Reading the interface of a minibinder against a T9SS sorting domain

The starting design was an 82-residue minibinder that lay against its target with a short strand, a loop and two helices. The target was a T9SS type A sorting domain-containing protein from Phaeodactylibacter xiamenensis.

Target sequence: WPNPAYRSVTLSLGAPLEAPAQARLMDGLGRAVRAWALPHGDTQHQLDVDGLPAGIYWLKIDGYPDAKRLMISR

Starting design: SPQTVTINPGEENFSEEDIKGVAEIVKKYLYNEEKAREKAIEFLVKRRVARGQDEEEARRKLENDEDLEDMVAAQYEELRAQ

Modelled complex:
């Protein structure tokens, strides 16, 4: 059975952003590999991760000091 | 989408600077993954204590942190492939 590739990740914030912000996806070494603009007012955002190799990544959002671990499966 | 990532303040453990600092330590101790993890924990403990956390509690949490274990292993694999 082929596993479906993850093409996007839903980012759920605890509160709506007060201003536009950037999300950055970092690889295991902390190097930025993708970035997205996050409009203010929403608590959920779709982040396209299509084309990235499977592995561990770190998602950093402006205004949040710590990064969140993200596993991409293929 | 089958994956949702929820971000709240609270229990998020590692800053960008933490991840990069651990990577530099793994690079330095590439000959011994257990030593690299030990040194990464010492590095992170010092940073947490500098922010006002109790040393013994910070060390205990980091020694049992699955995200840190995964971070070091992934960095080790990546850096050895170079």
């Amino acid at each position: 059975w082929p596993n479906p590739a993850y093409r996007s990740v839903t980012l759920s914030l605890g509160a709506p952003l007060e201003a536009p912000a950037q999300a950055r996806l970092m690889d295991g070494l902390g190097r930025a590999v993708r970035a997205w603009a996050l409009p203010h007012g929403d608590t959920q955002h779709q982040l396209d991760v299509d084309g990235l190799p499977a592995g561990i990544y770190w998602l950093k959002i402006d205004g949040y000091p710590d990064a969140k671990r993200l596993m991409i499966s293929r | 989408s089958p994956q949702t990532v929820t971000i709240n303040p609270g229990e998020e453990n590692f800053s960008e600077e933490d991840i990069k600092g651990v990577a530099e330590i793994v690079k330095k101790y590439l000959y011994n993954e257990e030593k690299a993890r030990e040194k990464a924990i010492e590095f992170l403990v010092k940073r947490r204590v500098a922010r006002g956390q109790d040393e013994e509690e910070a060390r205990r949490k980091l020694e049992n942190d699955e995200d840190l274990e995964d971070m070091v292993a992934a960095q080790y694999e990546e850096l050895r492939a170079q």

All structures and effects described here came from computer prediction, and none was confirmed by experiment.

The binder's strand paired with the target through backbone hydrogen bonds, from Q3, V5 and I7 to target T10, S12 and G14. Binder F14, I19 and M71 gathered around target W58, while A23, Q75, E78 and L79 met target L29. Salt bridges linked the helices to target R24, R31 and R69.

Each candidate was compared with the parent, the best design up to that point. Mutation positions always refer to the binder.

The first candidate combined V to L at position 5, T to R at 6, F to N at 14 and I to T at 19, and it ranked far lower. The prediction could not place it reliably on the target. V5 had rested against target V9 and K68, and F14 and I19 against target W58. Putting smaller, polar residues beside that tryptophan may have been costly, but no single mutation could be blamed.

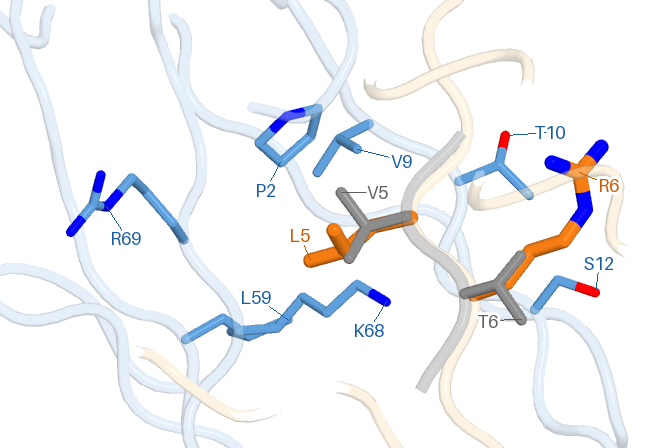
The V to L and T to R mutations at positions 5 and 6 near target V9, T10, S12 and K68, with old side chains gray, new ones orange and target residues blue. In every panel, a dashed line is a polar contact in that particular model; the discussion ignores those that don't recur across predictions.

With M to I at position 71, the modelled interface deteriorated sharply. Isoleucine still touched target W58, but binder F14 lost its contact with that ring. A rigid, branched side chain may have fitted this shared surface less well than flexible methionine.

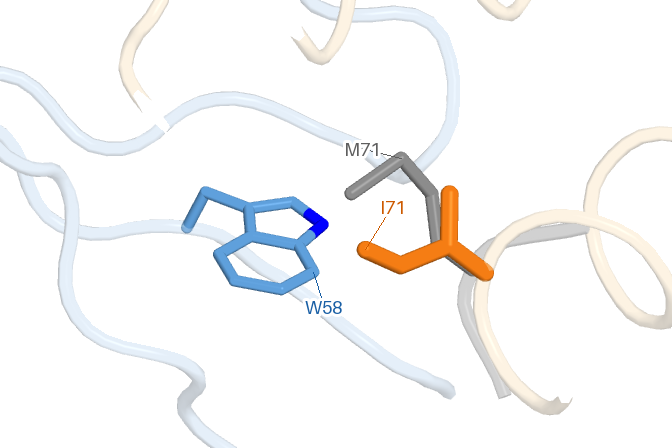
M to I at position 71, beside target W58.

Changing D to P at position 70 left the ranking essentially unchanged. The aspartate had touched target I56 and formed a salt bridge with target R69, whereas proline simply leaned against R69. The bridge appeared dispensable, perhaps because binder D67 offered that arginine another partner.

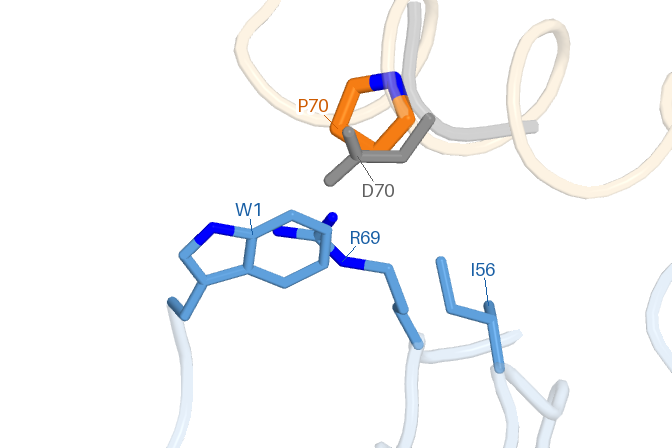
D to P at position 70, with target I56 and R69.

A candidate carrying E to D at position 12, N to W at 13, K to E at 20 and D to E at 70 was a much poorer predicted binder. No dependable bound arrangement emerged. E12 and N13 had only grazed target D66, K20 had lain against target G30, and D70 had paired with target R69. With no new contacts to inspect, the cause stayed unresolved.

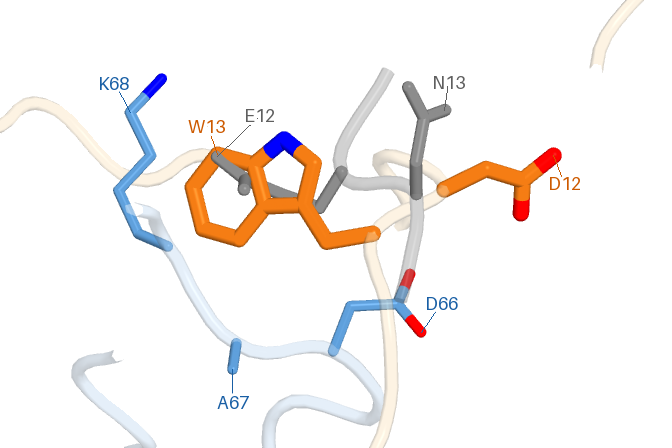
N to W at position 13 and E to D at 12, near target D66, A67 and K68.

The mutation N to G at position 13 came out ahead in the prediction and produced a new parent. Where asparagine had brushed target D66, glycine made a backbone hydrogen bond to it. Glycine can adopt backbone angles that are awkward for other residues, which probably let the loop settle against the target.

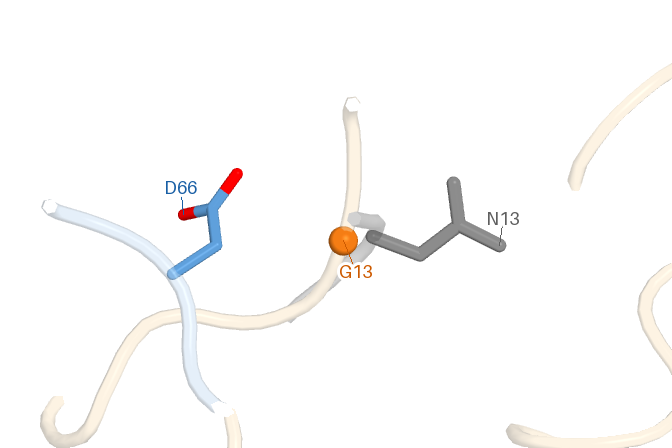
N to G at position 13, next to target D66.

Q to N at position 3 neither raised nor lowered the rank appreciably. The shorter amide lost a hydrogen bond to the backbone of target M71 but kept the main-chain pairing with target T10, suggesting that the lost bond mattered little.

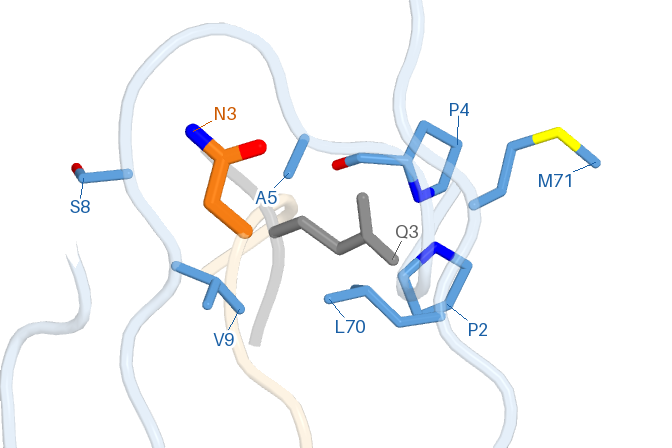
Q to N at position 3, with target S8, V9, L70 and M71.

Q to M at position 3 also came out level with the parent. Methionine exchanged the bond to target M71 for a nonpolar contact with target V9, and the pairing with target T10 survived again.

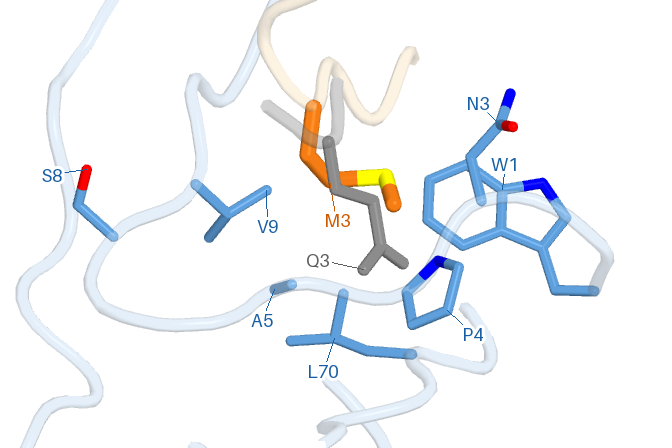
Q to M at position 3, among target P4, S8, V9 and L70.

The next candidate brought together S to Q at position 1, Q to H at 3, I to W at 7 and A to Y at 23, and it roughly tied with the parent. Tryptophan kept the strand pairing and newly reached target L59, K60 and A67, though it left target Y64. Q1 touched target S73, H3 touched target Y6, and Y23 stayed against target L29. Meanwhile, binder E78 lost its salt bridge to target R31 and binder L79 slipped off target L29, so gains and losses may have cancelled.

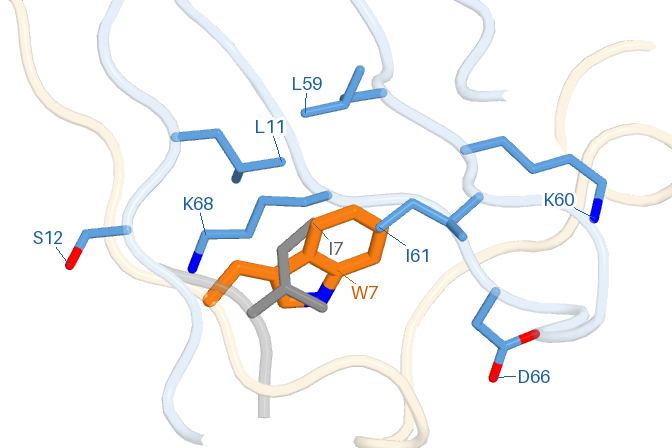
I to W at position 7, with target L11, L59, I61 and K68.

A to E at position 23 was markedly inferior by the score. Both residues touched target L29, so the contacts alone did not explain the drop. Since tyrosine had been tolerated here alongside other mutations, a charge against the leucine seemed a likelier problem than size.

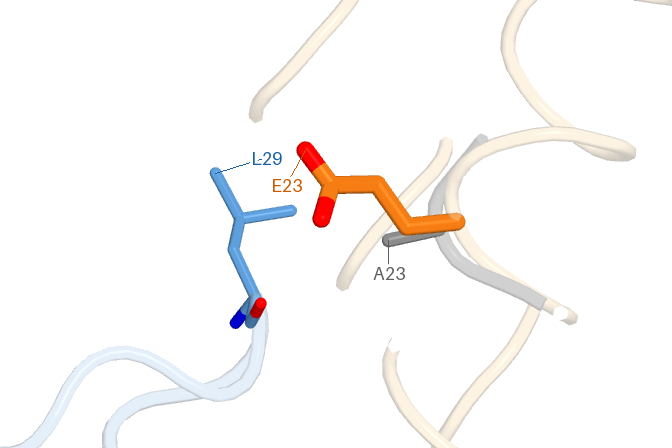
A to E at position 23, beside target L29.

Replacing K with F at position 20 put the candidate far behind in the prediction. Lysine had lain along target G30, while phenylalanine lost that contact and only skimmed target L29. A rigid ring probably could not follow this loop as a flexible chain did.

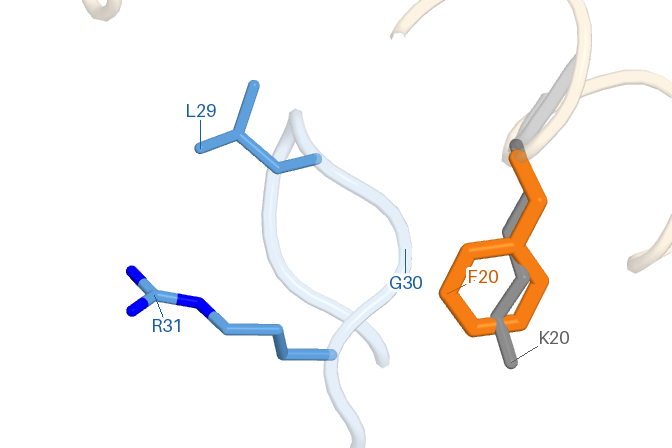
K to F at position 20, near target L29, G30 and R31.

Q to D at position 3 made no real difference to the modelled interface. Aspartate gave up the bond to target M71 and retained the backbone pairing with target T10. Even a negative charge was accommodated here.

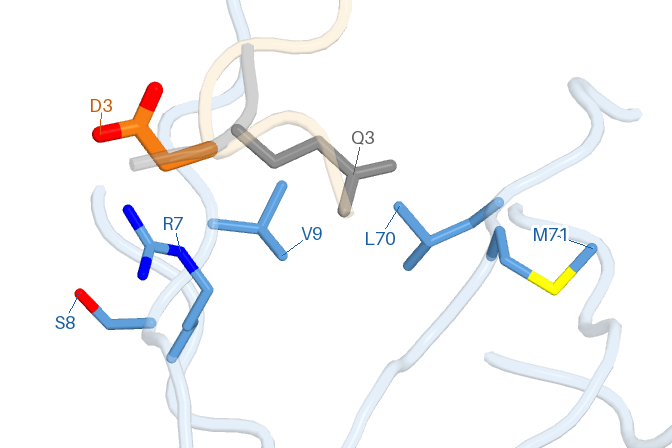
Q to D at position 3, near target R7, S8, V9 and M71.

With E to I at position 78, the modelled interface improved, and this candidate became the parent, with G13 retained. Glutamate had touched target L29 and formed a salt bridge with target R31. Isoleucine gave up the bridge and nestled against both G28 and L29 of the target. Covering this nonpolar patch was apparently worth more than an ion pair that water could compete for.

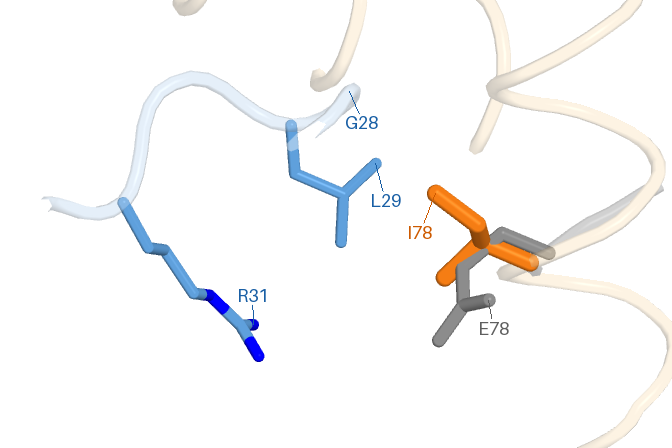
E to I at position 78, with target G28, L29 and R31.

Combining P to V at position 9, S to L at 15, A to E at 23 and D to Q at 70 gave a candidate that ranked much lower. V9 kept a contact with target Y64 and L15 met target P65, but Q70 lost the salt bridge to target R69 and scarcely reached it or target I56. Binder K20 and I78 also came away from target G30 and G28, respectively. E23, already harmful alone, was a natural suspect despite its new salt bridge with target R31.

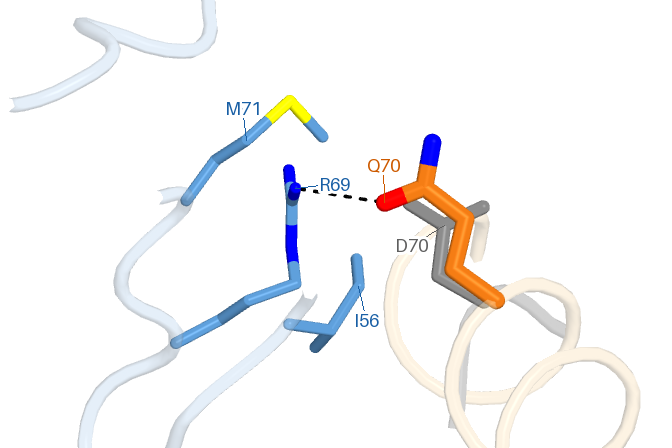
D to Q at position 70, with target I56, R69 and M71.

Q to N at position 3, tried again on the newer parent, was once more on a par with it. Here glutamine's only steady interaction was the backbone pairing with target T10, which asparagine preserved.

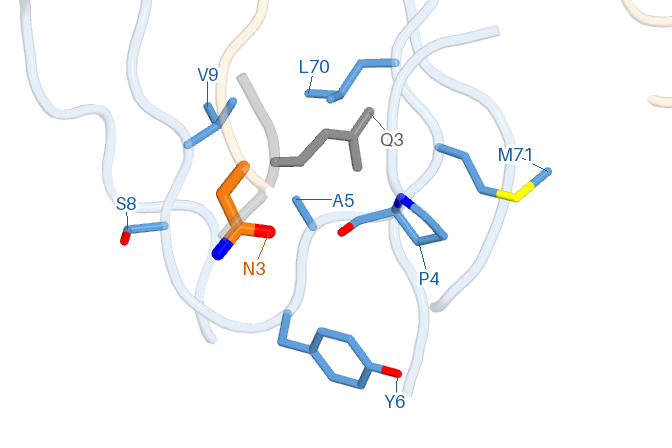
Q to N at position 3 in the newer parent, near target S8, V9, L70 and M71.

A candidate with I to F at position 7, S to R at 15, E to Q at 24 and A to S at 74 was superior by the score and took over as parent. Phenylalanine kept isoleucine's contacts with target L11, Y64 and K68 and added target L59 and I61, plausibly filling that largely hydrophobic pocket better. Nearby, binder V5 reached target L59, and binder T6 gained a backbone hydrogen bond to target K68.

In the loop, serine had hardly engaged the target, whereas R15 lay against target P65 and formed a salt bridge with target D66. Binder D18 also ceased to sit near that like-charged aspartate. Q24 had no lasting target contact, and S74 touched target I56 as alanine had. F7 and R15 offered the clearest chemical explanations, but neither was tested alone.

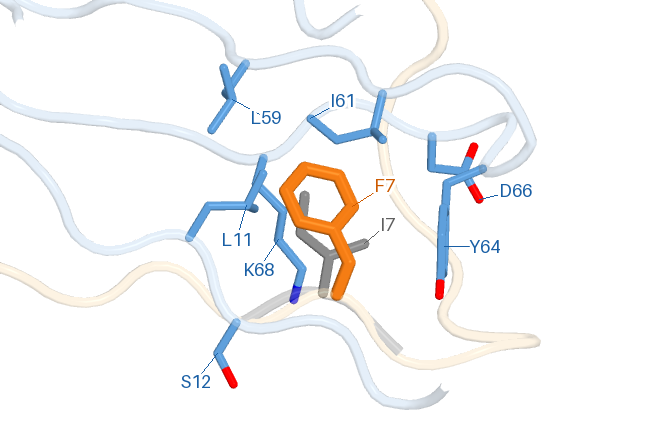
I to F at position 7, surrounded by target L11, L59, I61, Y64 and K68.

I to W at position 19 yielded a substantially poorer predicted binder. Tryptophan kept the contact with target W58 and added target A67, but binder F14 lost target W58, R15 lost its bridge to target D66, and K20 left target G30. The large ring seemed to displace its neighbours.

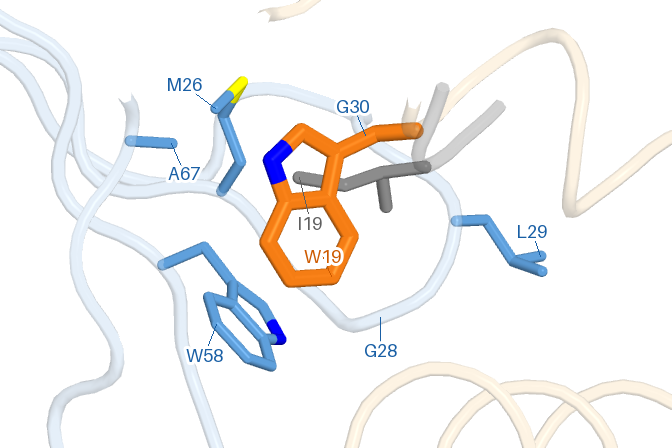
I to W at position 19, with target M26, W58 and A67.

P to V at position 9 ranked about even with the parent. Both residues made only glancing contact with target Y64, so this loop position seemed to contribute little.

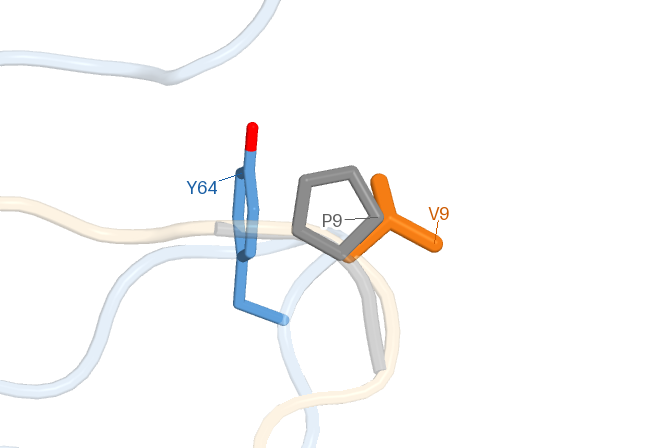
P to V at position 9, beside target Y64.

The best design overall carried F7, G13, R15, Q24, S74 and I78. It ranked far higher than the starting design, and its interface was predicted with confidence.

Final design: SPQTVTFNPGEEGFREEDIKGVAQIVKKYLYNEEKAREKAIEFLVKRRVARGQDEEEARRKLENDEDLEDMVASQYEILRAQ

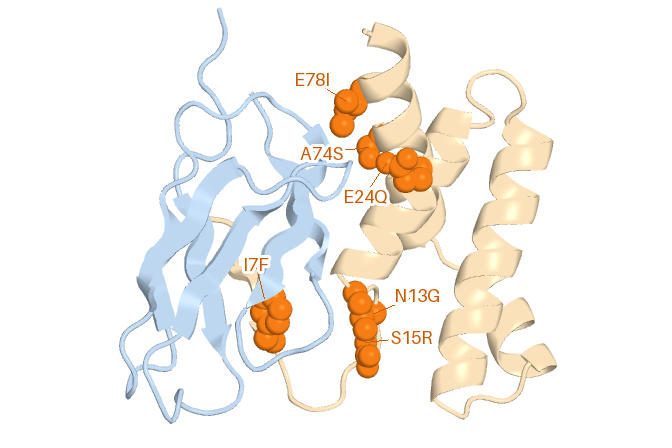
The final complex, with the target pale blue, the binder pale orange and the side chains that differ from the start as orange spheres.

For this target, the predictions favored a binder strand paired with target T10, S12 and G14, with a large hydrophobic residue at position 7 facing target L11, L59 and I61. Beside target D66, they favored glycine at 13 and, as part of a combined change, arginine at 15. Target W58 was best served by binder F14, I19 and M71, and both single mutations in that cluster cost F14 its contact and ranked far lower. Around target G28, L29 and G30, the preference was for flexible lysine at 20, an uncharged residue at 23 and nonpolar isoleucine at 78.

The side chains at 3 and 9 and the salt bridge at 70 appeared negotiable. The changes the predictions argued against were glutamate at 23, phenylalanine at 20, and extra bulk at 19 or branching at 71 beside target W58.